Q: The target is a putative two-component system histidine-containing phosphotransfer protein from Flavobacteriaceae, possibly just one domain of it.

Target sequence: MEQPNLDYINEIAGGDPTFVDKLLDVVKKELPEEIQLYEKNFNDSAFAKAAENVHKLKHKLGILGLSQGYELAIAYEEELRNGKSTLKKKFDSLLDSCNRFISDL

Starting nanobody binder, numbered sequentially along its chain: QVQLVESGGGLVQAGGSLRLSCAASGFNIRFLEVAWYRQAPGKEREWVAAITPIVNRTKYADSVKGRFTISRDNAKNTVYLQMNSLKPEDTAVYYCYVENILEYWGQGTQVTVSA

Co-folded model of the target and the binder:
Amino acid sequence: MEQPNLDYINEIAGGDPTFVDKLLDVVKKELPEEIQLYEKNFNDSAFAKAAENVHKLKHKLGILGLSQGYELAIAYEEELRNGKSTLKKKFDSLLDSCNRFISDL
Amino acid sequence: QVQLVESGGGLVQAGGSLRLSCAASGFNIRFLEVAWYRQAPGKEREWVAAITPIVNRTKYADSVKGRFTISRDNAKNTVYLQMNSLKPEDTAVYYCYVENILEYWGQGTQVTVSA
């Protein structure tokens, strides 16, 4: 099972530690906020808005090294736009993993 | 500094072709989704095509399917949009967009398709 890590963030930053810190600061701030918005919109059955939330969240999954999670999020975003949510449990598990990872940084 | 620079726009007759380039500097696009958007005068910016990181999965707006091809060259840190069978309706400023946690846009390149 893939785990969150900083390999892609380091590659994106091209070895610039200041840019790494900037990306991490944004992830630490935005991930909890975006998860909260996603949960609210899903619970309100606002599935088009929840899909928009998943769209932003998938990029956080991607830069945290979750390439399979990124592909799952693509499929889940499309499900939500069609009023389906069969991938919700798997997606929420990825979010929990990411939250734990960033809280330990 | 992080920068996206589009190039390759110009004037072309209907039925012609253009290849747009989006060159990134200051960061590596290998692990990022890259998209092309376009904006015609007086209209909202609309999504055209996107390419995912790693496996290079592509997706296109219905209006350009079969005519446009997005690709990437990670060694050159560049994404391309090959535009074939151009129509006057494709006339717009074309923008490269990297959706990451900082959300970067290029400055745009003009494409004009004459009837």
């Amino acid at each position: 099972m893939e785990q969150p890590n900083l390999d892609y963030i380091n590659e994106i930053a091209g070895g610039d530690p200041t840019f790494v810190d900037k990306l991490l600061d944004v992830v630490k701030k935005e991930l909890p906020e975006e998860i909260q918005l996603y949960e609210k919109n899903f619970n309100d059955s606002a599935f088009a808005k929840a899909a928009e939330n998943v769209h932003k969240l998938k990029h956080k999954l991607g830069i945290l090294g979750l390439s399979q999670g990124y592909e799952l999020a693509i499929a889940y975003e499309e499900e939500l736009r069609n009023g389906k949510s069969t991938l919700k449990k798997k997606f929420d598990s990825l979010l929990d993993s990411c939250n734990r990872f960033i809280s330990d940084l | 500094q992080v920068q996206l620079v589009e190039s390759g726009g110009g004037l072309v007759q209907a039925g012609g072709s253009l290849r747009l380039s989006c060159a990134a500097s200051g960061f590596n696009i290998r692990f990022l989704e890259v998209a092309w958007y376009r904006q015609a005068p007086g209209k909202e910016r609309e999504w055209v095509a996107a390419i995912t990181p790693i496996v290079n999965r592509t997706k296109y707006a219905d209006s350009v399917k079969g005519r446009f091809t997005i690709s990437r060259d990670n060694a050159k840190n560049t994404v391309y949009l090959q535009m074939n069978s151009l129509k006057p309706e494709d006339t717009a400023v074309y923008y490269c967009y990297v959706e990451n946690i900082l959300e970067y846009w290029g400055q745009g390149t003009q494409v004009t398709v004459s009837a």

A: Every structure and binding effect described here is a computational prediction, not a measurement.

Q: What does Ile101Val, in the binder's CDR3, do?

A: It ranks higher and becomes the baseline. Ile101 lies against the target's Leu23, Val26, Val27, Lys60 and Ile63. Valine, one carbon smaller, gives up Leu23 but keeps the rest, so this largely hydrophobic patch may accommodate a compact side chain more easily.

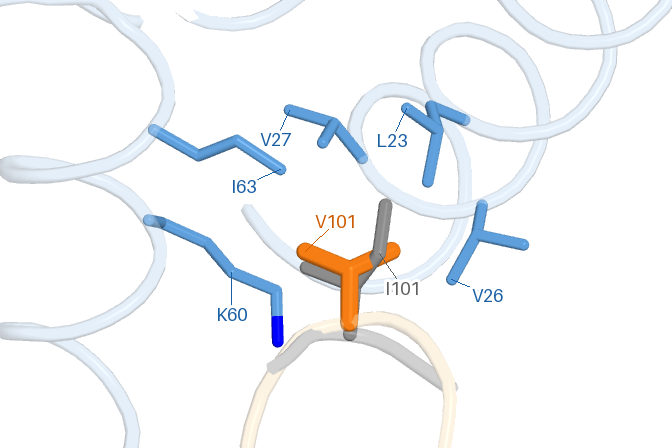
Binder mutation Ile101Val by target Leu23, Val26, Val27, Lys60 and Ile63, with the old side chain gray, the new one orange and target residues blue. Each close-up shows one of several predicted models, with close polar atoms joined by dashes; the text follows the consensus of the predictions, so the two can differ.

Q: And Arg57Gly, in CDR2?

A: That is a predicted loss, so Arg57 stays. The arginine forms a salt bridge with the target's Glu71. Glycine removes the side chain and may loosen the loop, and the mutant cannot be placed reliably on the target.

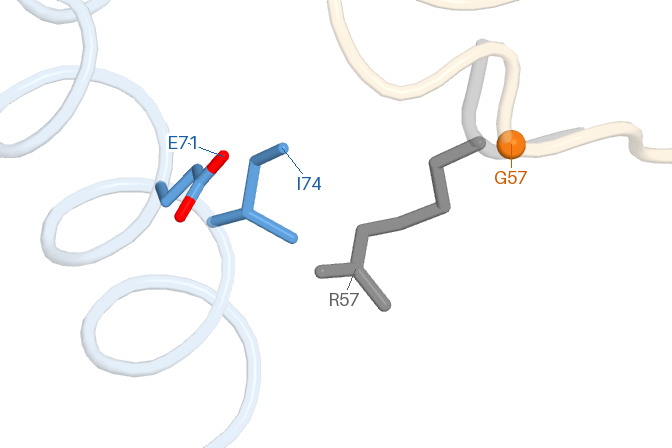
Binder mutation Arg57Gly near target Glu71 and Ile74.

Q: How does Leu32Val fare in CDR1?

A: It ranks lower. Leu32 rests against the target's Ile12, whereas with valine the binding arrangement is uncertain. Valine is also hydrophobic, but it is shorter and branches closer to the backbone, so shape probably matters here.

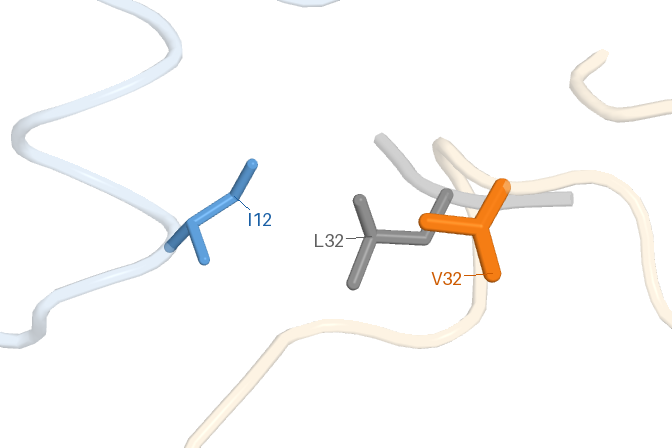
Binder mutation Leu32Val near target Ile12.

Q: What about Gly26Ala/Asn28Tyr/Leu102Lys?

A: The predicted loss is large. In the baseline's CDR1, Gly26 grazes the target's Phe19, and Asn28 makes a backbone-to-backbone hydrogen bond with target Ile12. In CDR3, Leu102 sits against the target's Phe19, Lys22 and Leu23. The mutant has no dependable placement. A positive charge beside hydrophobic residues and another lysine is a plausible cause, but the three mutations cannot be separated.

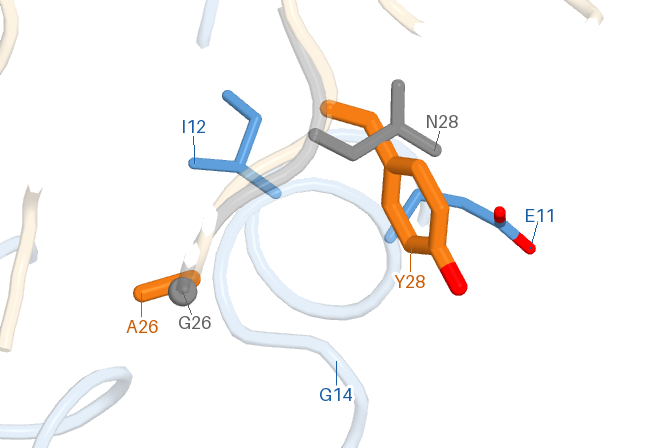
Binder mutations Asn28Tyr and Gly26Ala, laid onto the earlier design's pose, near target Glu11, Ile12 and Gly14.

Q: What happens with Leu32Phe/Arg57Leu?

A: This mutant ranks below the baseline. Phe32 fails to hold the leucine's contact with target Ile12, and the backbone bond from binder Asn28 to Ile12 disappears too. Leu57 meets the target's Ile74 but cannot form arginine's salt bridge with Glu71. Either mutation could be responsible.

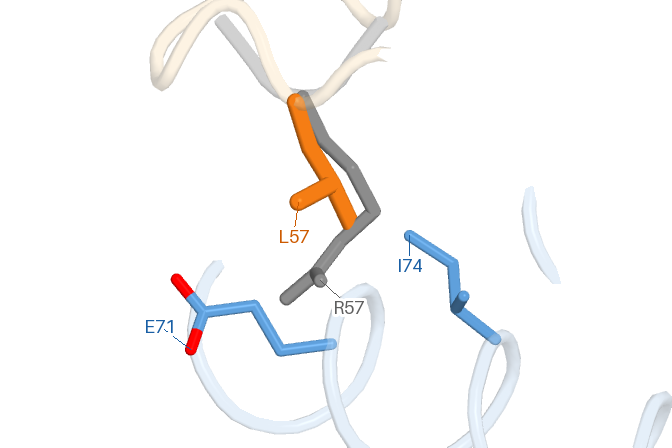
Binder mutation Arg57Leu near target Glu71 and Ile74.

Q: How does Pro53Ala/Val101Tyr/Leu102Ile compare?

A: It ranks far lower, and how it would sit is unclear. The baseline has Pro53, in CDR2, against the target's Tyr70, with Val101 and Leu102 on the hydrophobic surface around target Phe19, Val26 and Ile63. Tyrosine may be too bulky where valine outranks isoleucine, though losing proline's rigidity or leucine's shape could also contribute.

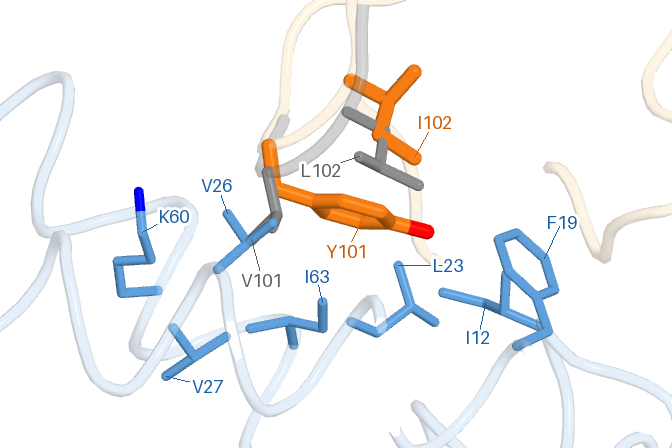
Binder mutations Val101Tyr and Leu102Ile near target Phe19, Leu23, Val26, Val27 and Ile63.

Q: And Glu33Asp/Leu102Asn/Tyr104Ser?

A: A large predicted loss follows, with no trustworthy model of the complex. Glu33, in CDR1, forms a salt bridge with the target's Lys58 and a hydrogen bond with its Tyr70, and the shorter aspartate may not reach them. Asparagine puts a polar group where Leu102 covers target Phe19 and Leu23, while serine removes the CDR3 ring that brushes Phe19. Their individual shares are unknown.

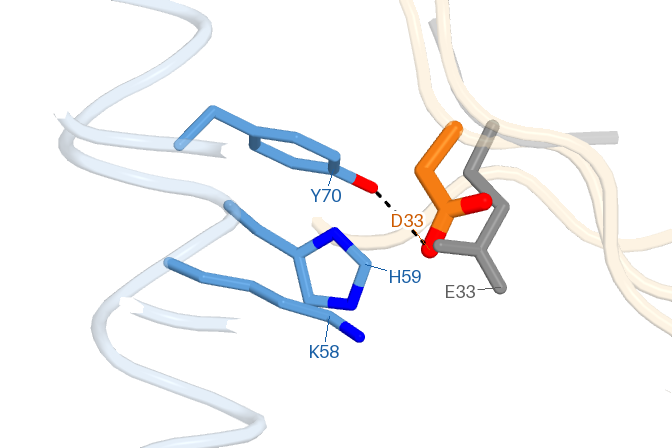
Binder mutation Glu33Asp near target Lys58, His59 and Tyr70.

Q: What comes of Phe31Trp/Thr52Asp?

A: It ranks far higher and is the new baseline. In CDR1, Trp31 keeps phenylalanine's contacts with the target's Tyr8, Glu11 and Ile12 and adds a hydrogen bond to Glu11, which its ring NH makes possible. In CDR2, Thr52 only skims target Tyr70 and Ile74, while Asp52 lies against Tyr70 and hydrogen-bonds to it.

Neighbors adjust as well. Binder Ile54 gains contact with target Ser67 and Tyr70, and binder Glu33 trades its bonds to target Lys58 and Tyr70 for a hydrogen bond to His59. The salt bridge from binder Arg57 to target Glu71 goes, so it is evidently dispensable here. The predicted gain belongs to the two mutations jointly.

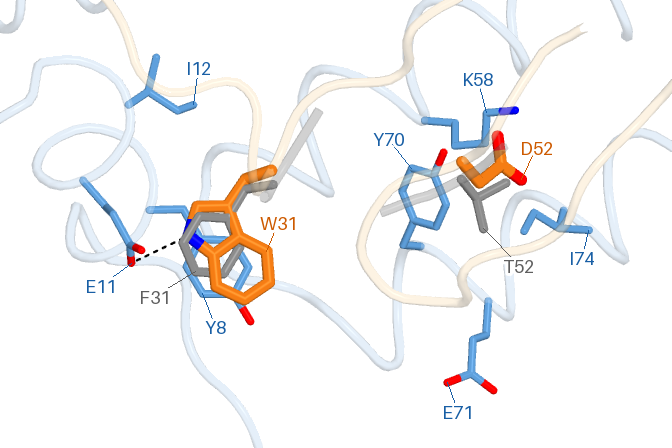
Binder mutations Phe31Trp and Thr52Asp near target Tyr8, Glu11, Ile12 and Tyr70.

Q: What does Glu33Trp do?

A: It ranks lower. Tryptophan leans on the target's His55 and His59 but loses glutamate's hydrogen bond to His59. In CDR2, Pro53 also parts from target Tyr70, and Arg57 from target Ile74, suggesting that the large ring disturbs the neighboring loop's fit.

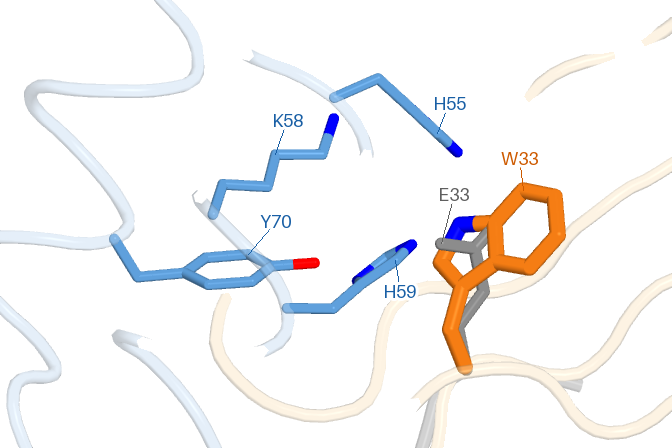
Binder mutation Glu33Trp near target His55, Lys58, His59 and Tyr70.

Q: How about Leu32Asn/Leu102Phe?

A: The predicted loss is large, and the mutant finds no convincing position. Both leucines cover hydrophobic target residues: Leu32 meets Ile12, and Leu102 meets Phe19 and Leu23. Asparagine is probably too polar for the first site, and phenylalanine may be too large for the second, but this pair does not isolate either effect.

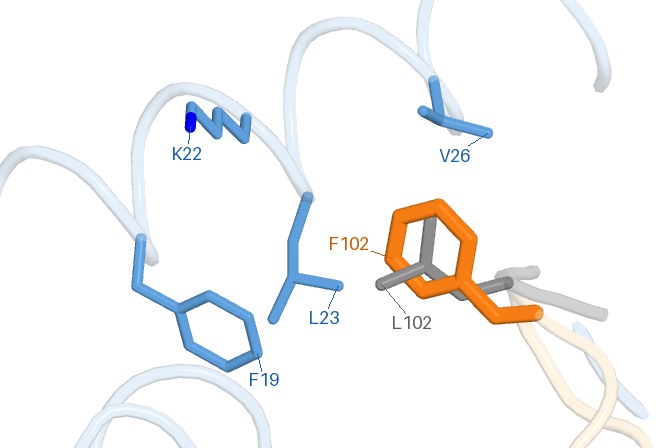
Binder mutation Leu102Phe near target Phe19, Lys22, Leu23 and Val26.

Q: Where does Asp52Asn rank?

A: Lower than the baseline. Asparagine still touches and hydrogen-bonds to the target's Tyr70, so the direct contacts do not explain the result. Elsewhere, binder Glu33 loses its bond to target His59, binder Pro53 leaves target Tyr70, and binder Asn28 leaves target Glu11. Aspartate's charge may help keep the surrounding interface in place.

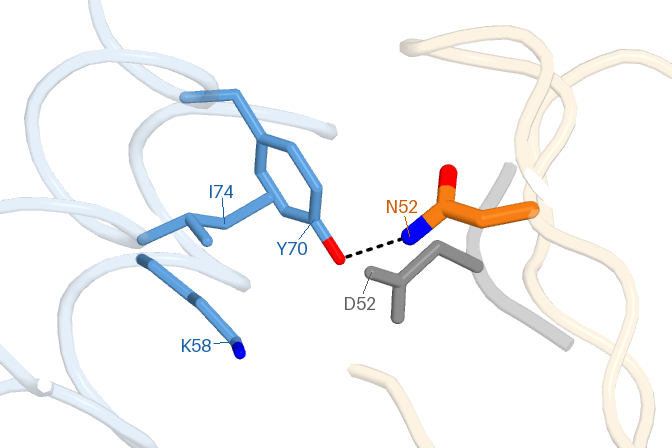
Binder mutation Asp52Asn near target Lys58, Tyr70 and Ile74.

Q: And Phe27Tyr, in CDR1?

A: It gives a predicted loss. Tyrosine keeps phenylalanine's contact with the target's Phe19 and also reaches Ile12, but binder Pro53 and Arg57 lose touch with target Tyr70 and Ile74, respectively. The added hydroxyl may sit poorly among hydrophobic neighbors and shift the binder.

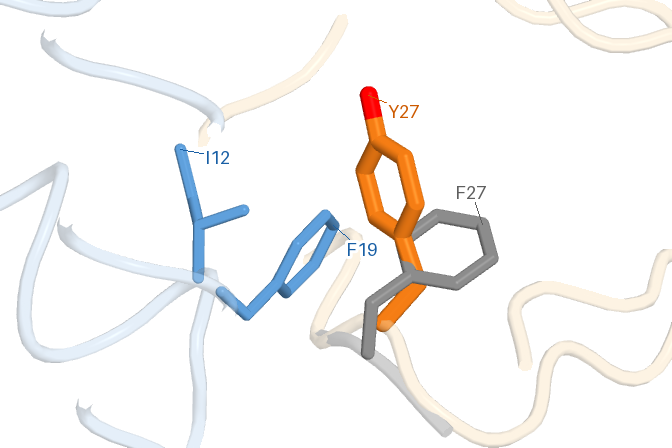
Binder mutation Phe27Tyr near target Ile12 and Phe19.

Q: What if it is paired, as Phe27Tyr/Asn100Gly?

A: The pair also ranks below the baseline. Tyr27 again meets the target's Ile12 and Phe19. In CDR3, Asn100 rests on target His59, which glycine only brushes. Binder Glu33 swaps its His59 bond for a salt bridge with target Lys58, and binder Asp52 no longer sits snugly on target Tyr70. Since Phe27Tyr ranks lower alone, this says little against glycine.

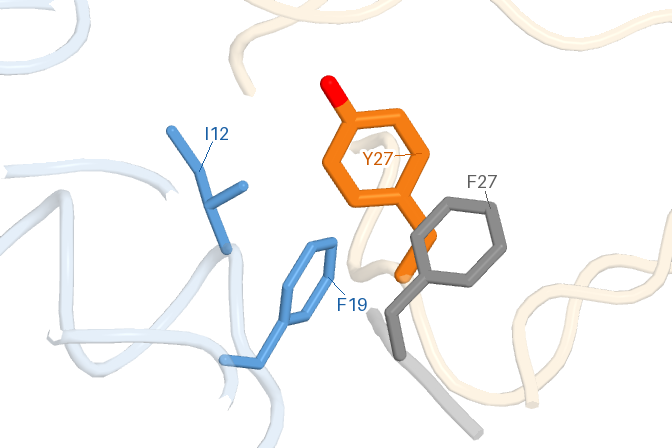
Binder mutation Phe27Tyr beside target Ile12 and Phe19.

Q: What is the result of Asp52Gly?

A: A predicted loss. Glycine has no lasting contact with the target, so aspartate's hydrogen bond and packing with Tyr70 vanish. Binder Arg57 regains its salt bridge with target Glu71, apparently without compensating. As with Asp52Asn, binder Glu33 loses its bond to target His59, which suggests that Asp52 supports that interaction.

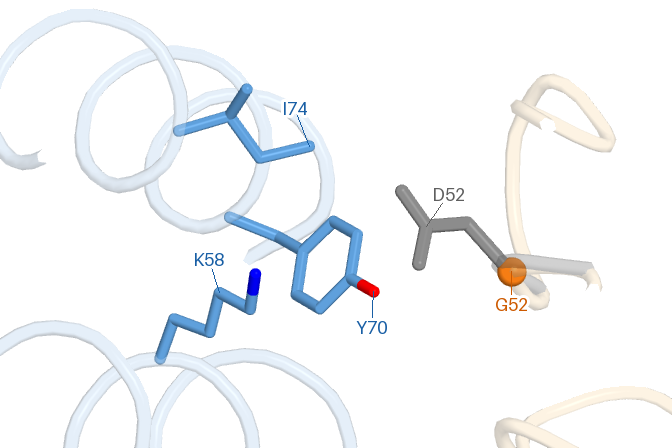
Binder mutation Asp52Gly near target Lys58, Tyr70 and Ile74.

Q: How does Asn28Arg/Glu99Gln/Asn100Gly fare?

A: It ranks higher, and all three mutations join the baseline. Arg28 keeps asparagine's contacts with the target's Glu11 and Ile12, including the backbone bond, and its positive charge may suit the acidic Glu11. In CDR3, Gln99 gives up Glu99's hydrogen bond to target His55 and its contact with His59, with no steady replacement.

Gly100 exchanges asparagine's contact with target His59 for a backbone hydrogen bond to Lys60, while binder Val101 moves from target Leu23 and Lys60 to His59. Glycine's flexibility may let the loop settle differently, but no single mutation can take the credit.

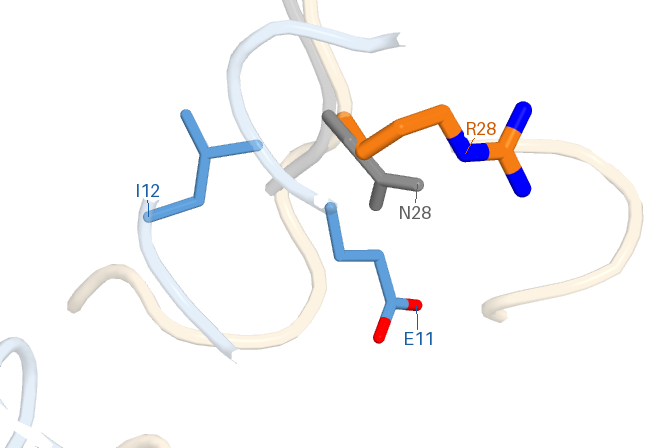
Binder mutation Asn28Arg near target Glu11 and Ile12.

Q: What about Arg28Glu/Leu32Ser?

A: This mutant ranks far lower and has no reliable placement. In the baseline, Arg28 lies against the target's Glu11 and Ile12, and Leu32 against Ile12. Glutamate could repel Glu11, and the small, polar serine could leave Ile12 uncovered. Either or both may matter.

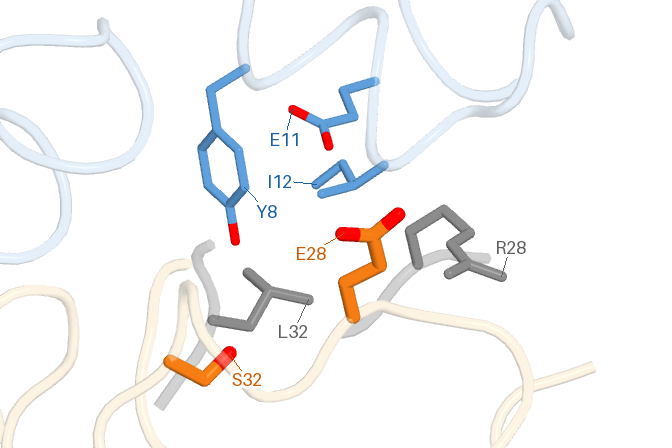
Binder mutations Arg28Glu and Leu32Ser near target Tyr8, Glu11 and Ile12.

Q: And Glu33Ser/Gly100Thr?

A: It brings a large predicted loss. Ser33 loses glutamate's hydrogen bond to the target's His59 and only grazes His59 and Tyr70. Thr100 loses glycine's backbone bond to target Lys60 and just skims His59 and Ile63.

Binder Val101 shifts from target His59 to Leu23 and Val27, and binder Leu102 gains contact with target Lys22. Binder Tyr104 loses its hydrogen bond to Lys22, and binder Val55 leaves target Tyr70. The added packing seems not to make up for the missing bonds, though the two mutations' effects remain entangled.

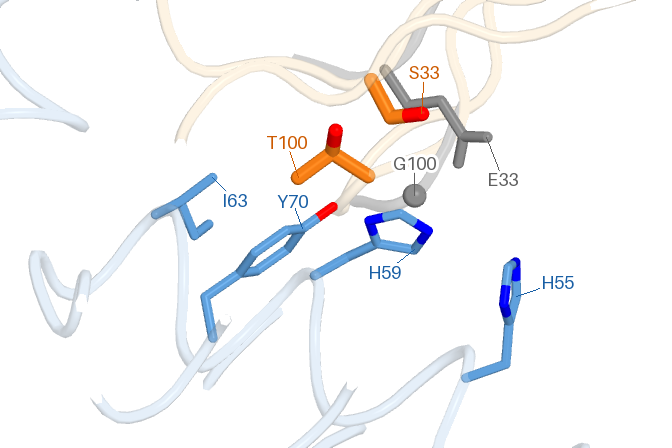
Binder mutations Gly100Thr and Glu33Ser near target His55, His59, Ile63 and Tyr70.

Q: Which design is best overall?

A: The one carrying Asn28Arg/Phe31Trp/Thr52Asp/Glu99Gln/Asn100Gly/Ile101Val. It ranks far higher than the start, and its predicted interface is moderately confident.

Its sequence: QVQLVESGGGLVQAGGSLRLSCAASGFRIRWLEVAWYRQAPGKEREWVAAIDPIVNRTKYADSVKGRFTISRDNAKNTVYLQMNSLKPEDTAVYYCYVQGVLEYWGQGTQVTVSA

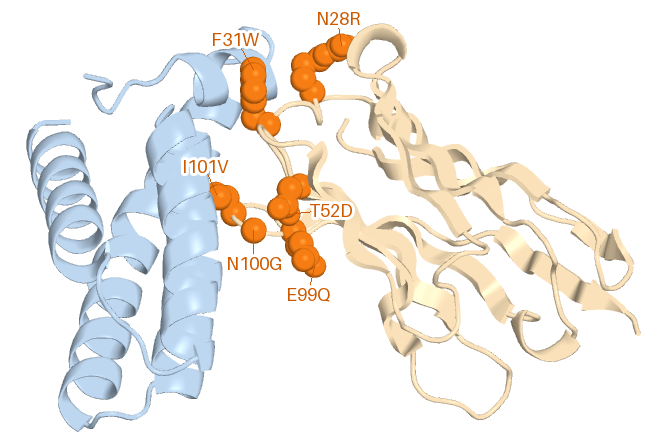
The whole final complex, with the target pale blue, the binder pale orange and side chains that differ from the start as orange spheres.

Q: What does this target want from a binder?

A: The predictions favor well-fitted hydrophobic side chains on its helices, supported by hydrogen bonds. In CDR1, that means Phe27 and Leu32 against target Ile12, with Phe27 also on Phe19, and Trp31 over target Tyr8 and Ile12, bonding to Glu11. Binder Arg28 holds a backbone bond to target Ile12, Arg30 pairs with target Glu11, and Glu33 bonds to target His59.

In CDR2, they favor aspartate over asparagine or glycine at position 52. It joins Pro53, Ile54 and Val55 around target Tyr70, while Arg57 touches target Ile74, despite lying close to the target's like-charged Lys58.

In CDR3, the preferred combination has Gly100 bonding through its backbone to target Lys60, compact Val101 against target His59 and Ile63, Leu102 on target Phe19 and Leu23, and Tyr104 bonding to target Lys22.

Single mutations argue against tyrosine at binder position 27, valine at 32, tryptophan at 33 and glycine at 57. Every mutant that replaces Leu32 or Leu102 ranks lower, although Leu102 only changes alongside other residues. Polar or bulkier replacements for these leucines therefore look risky, and an extra contact alone is no assurance of a predicted gain.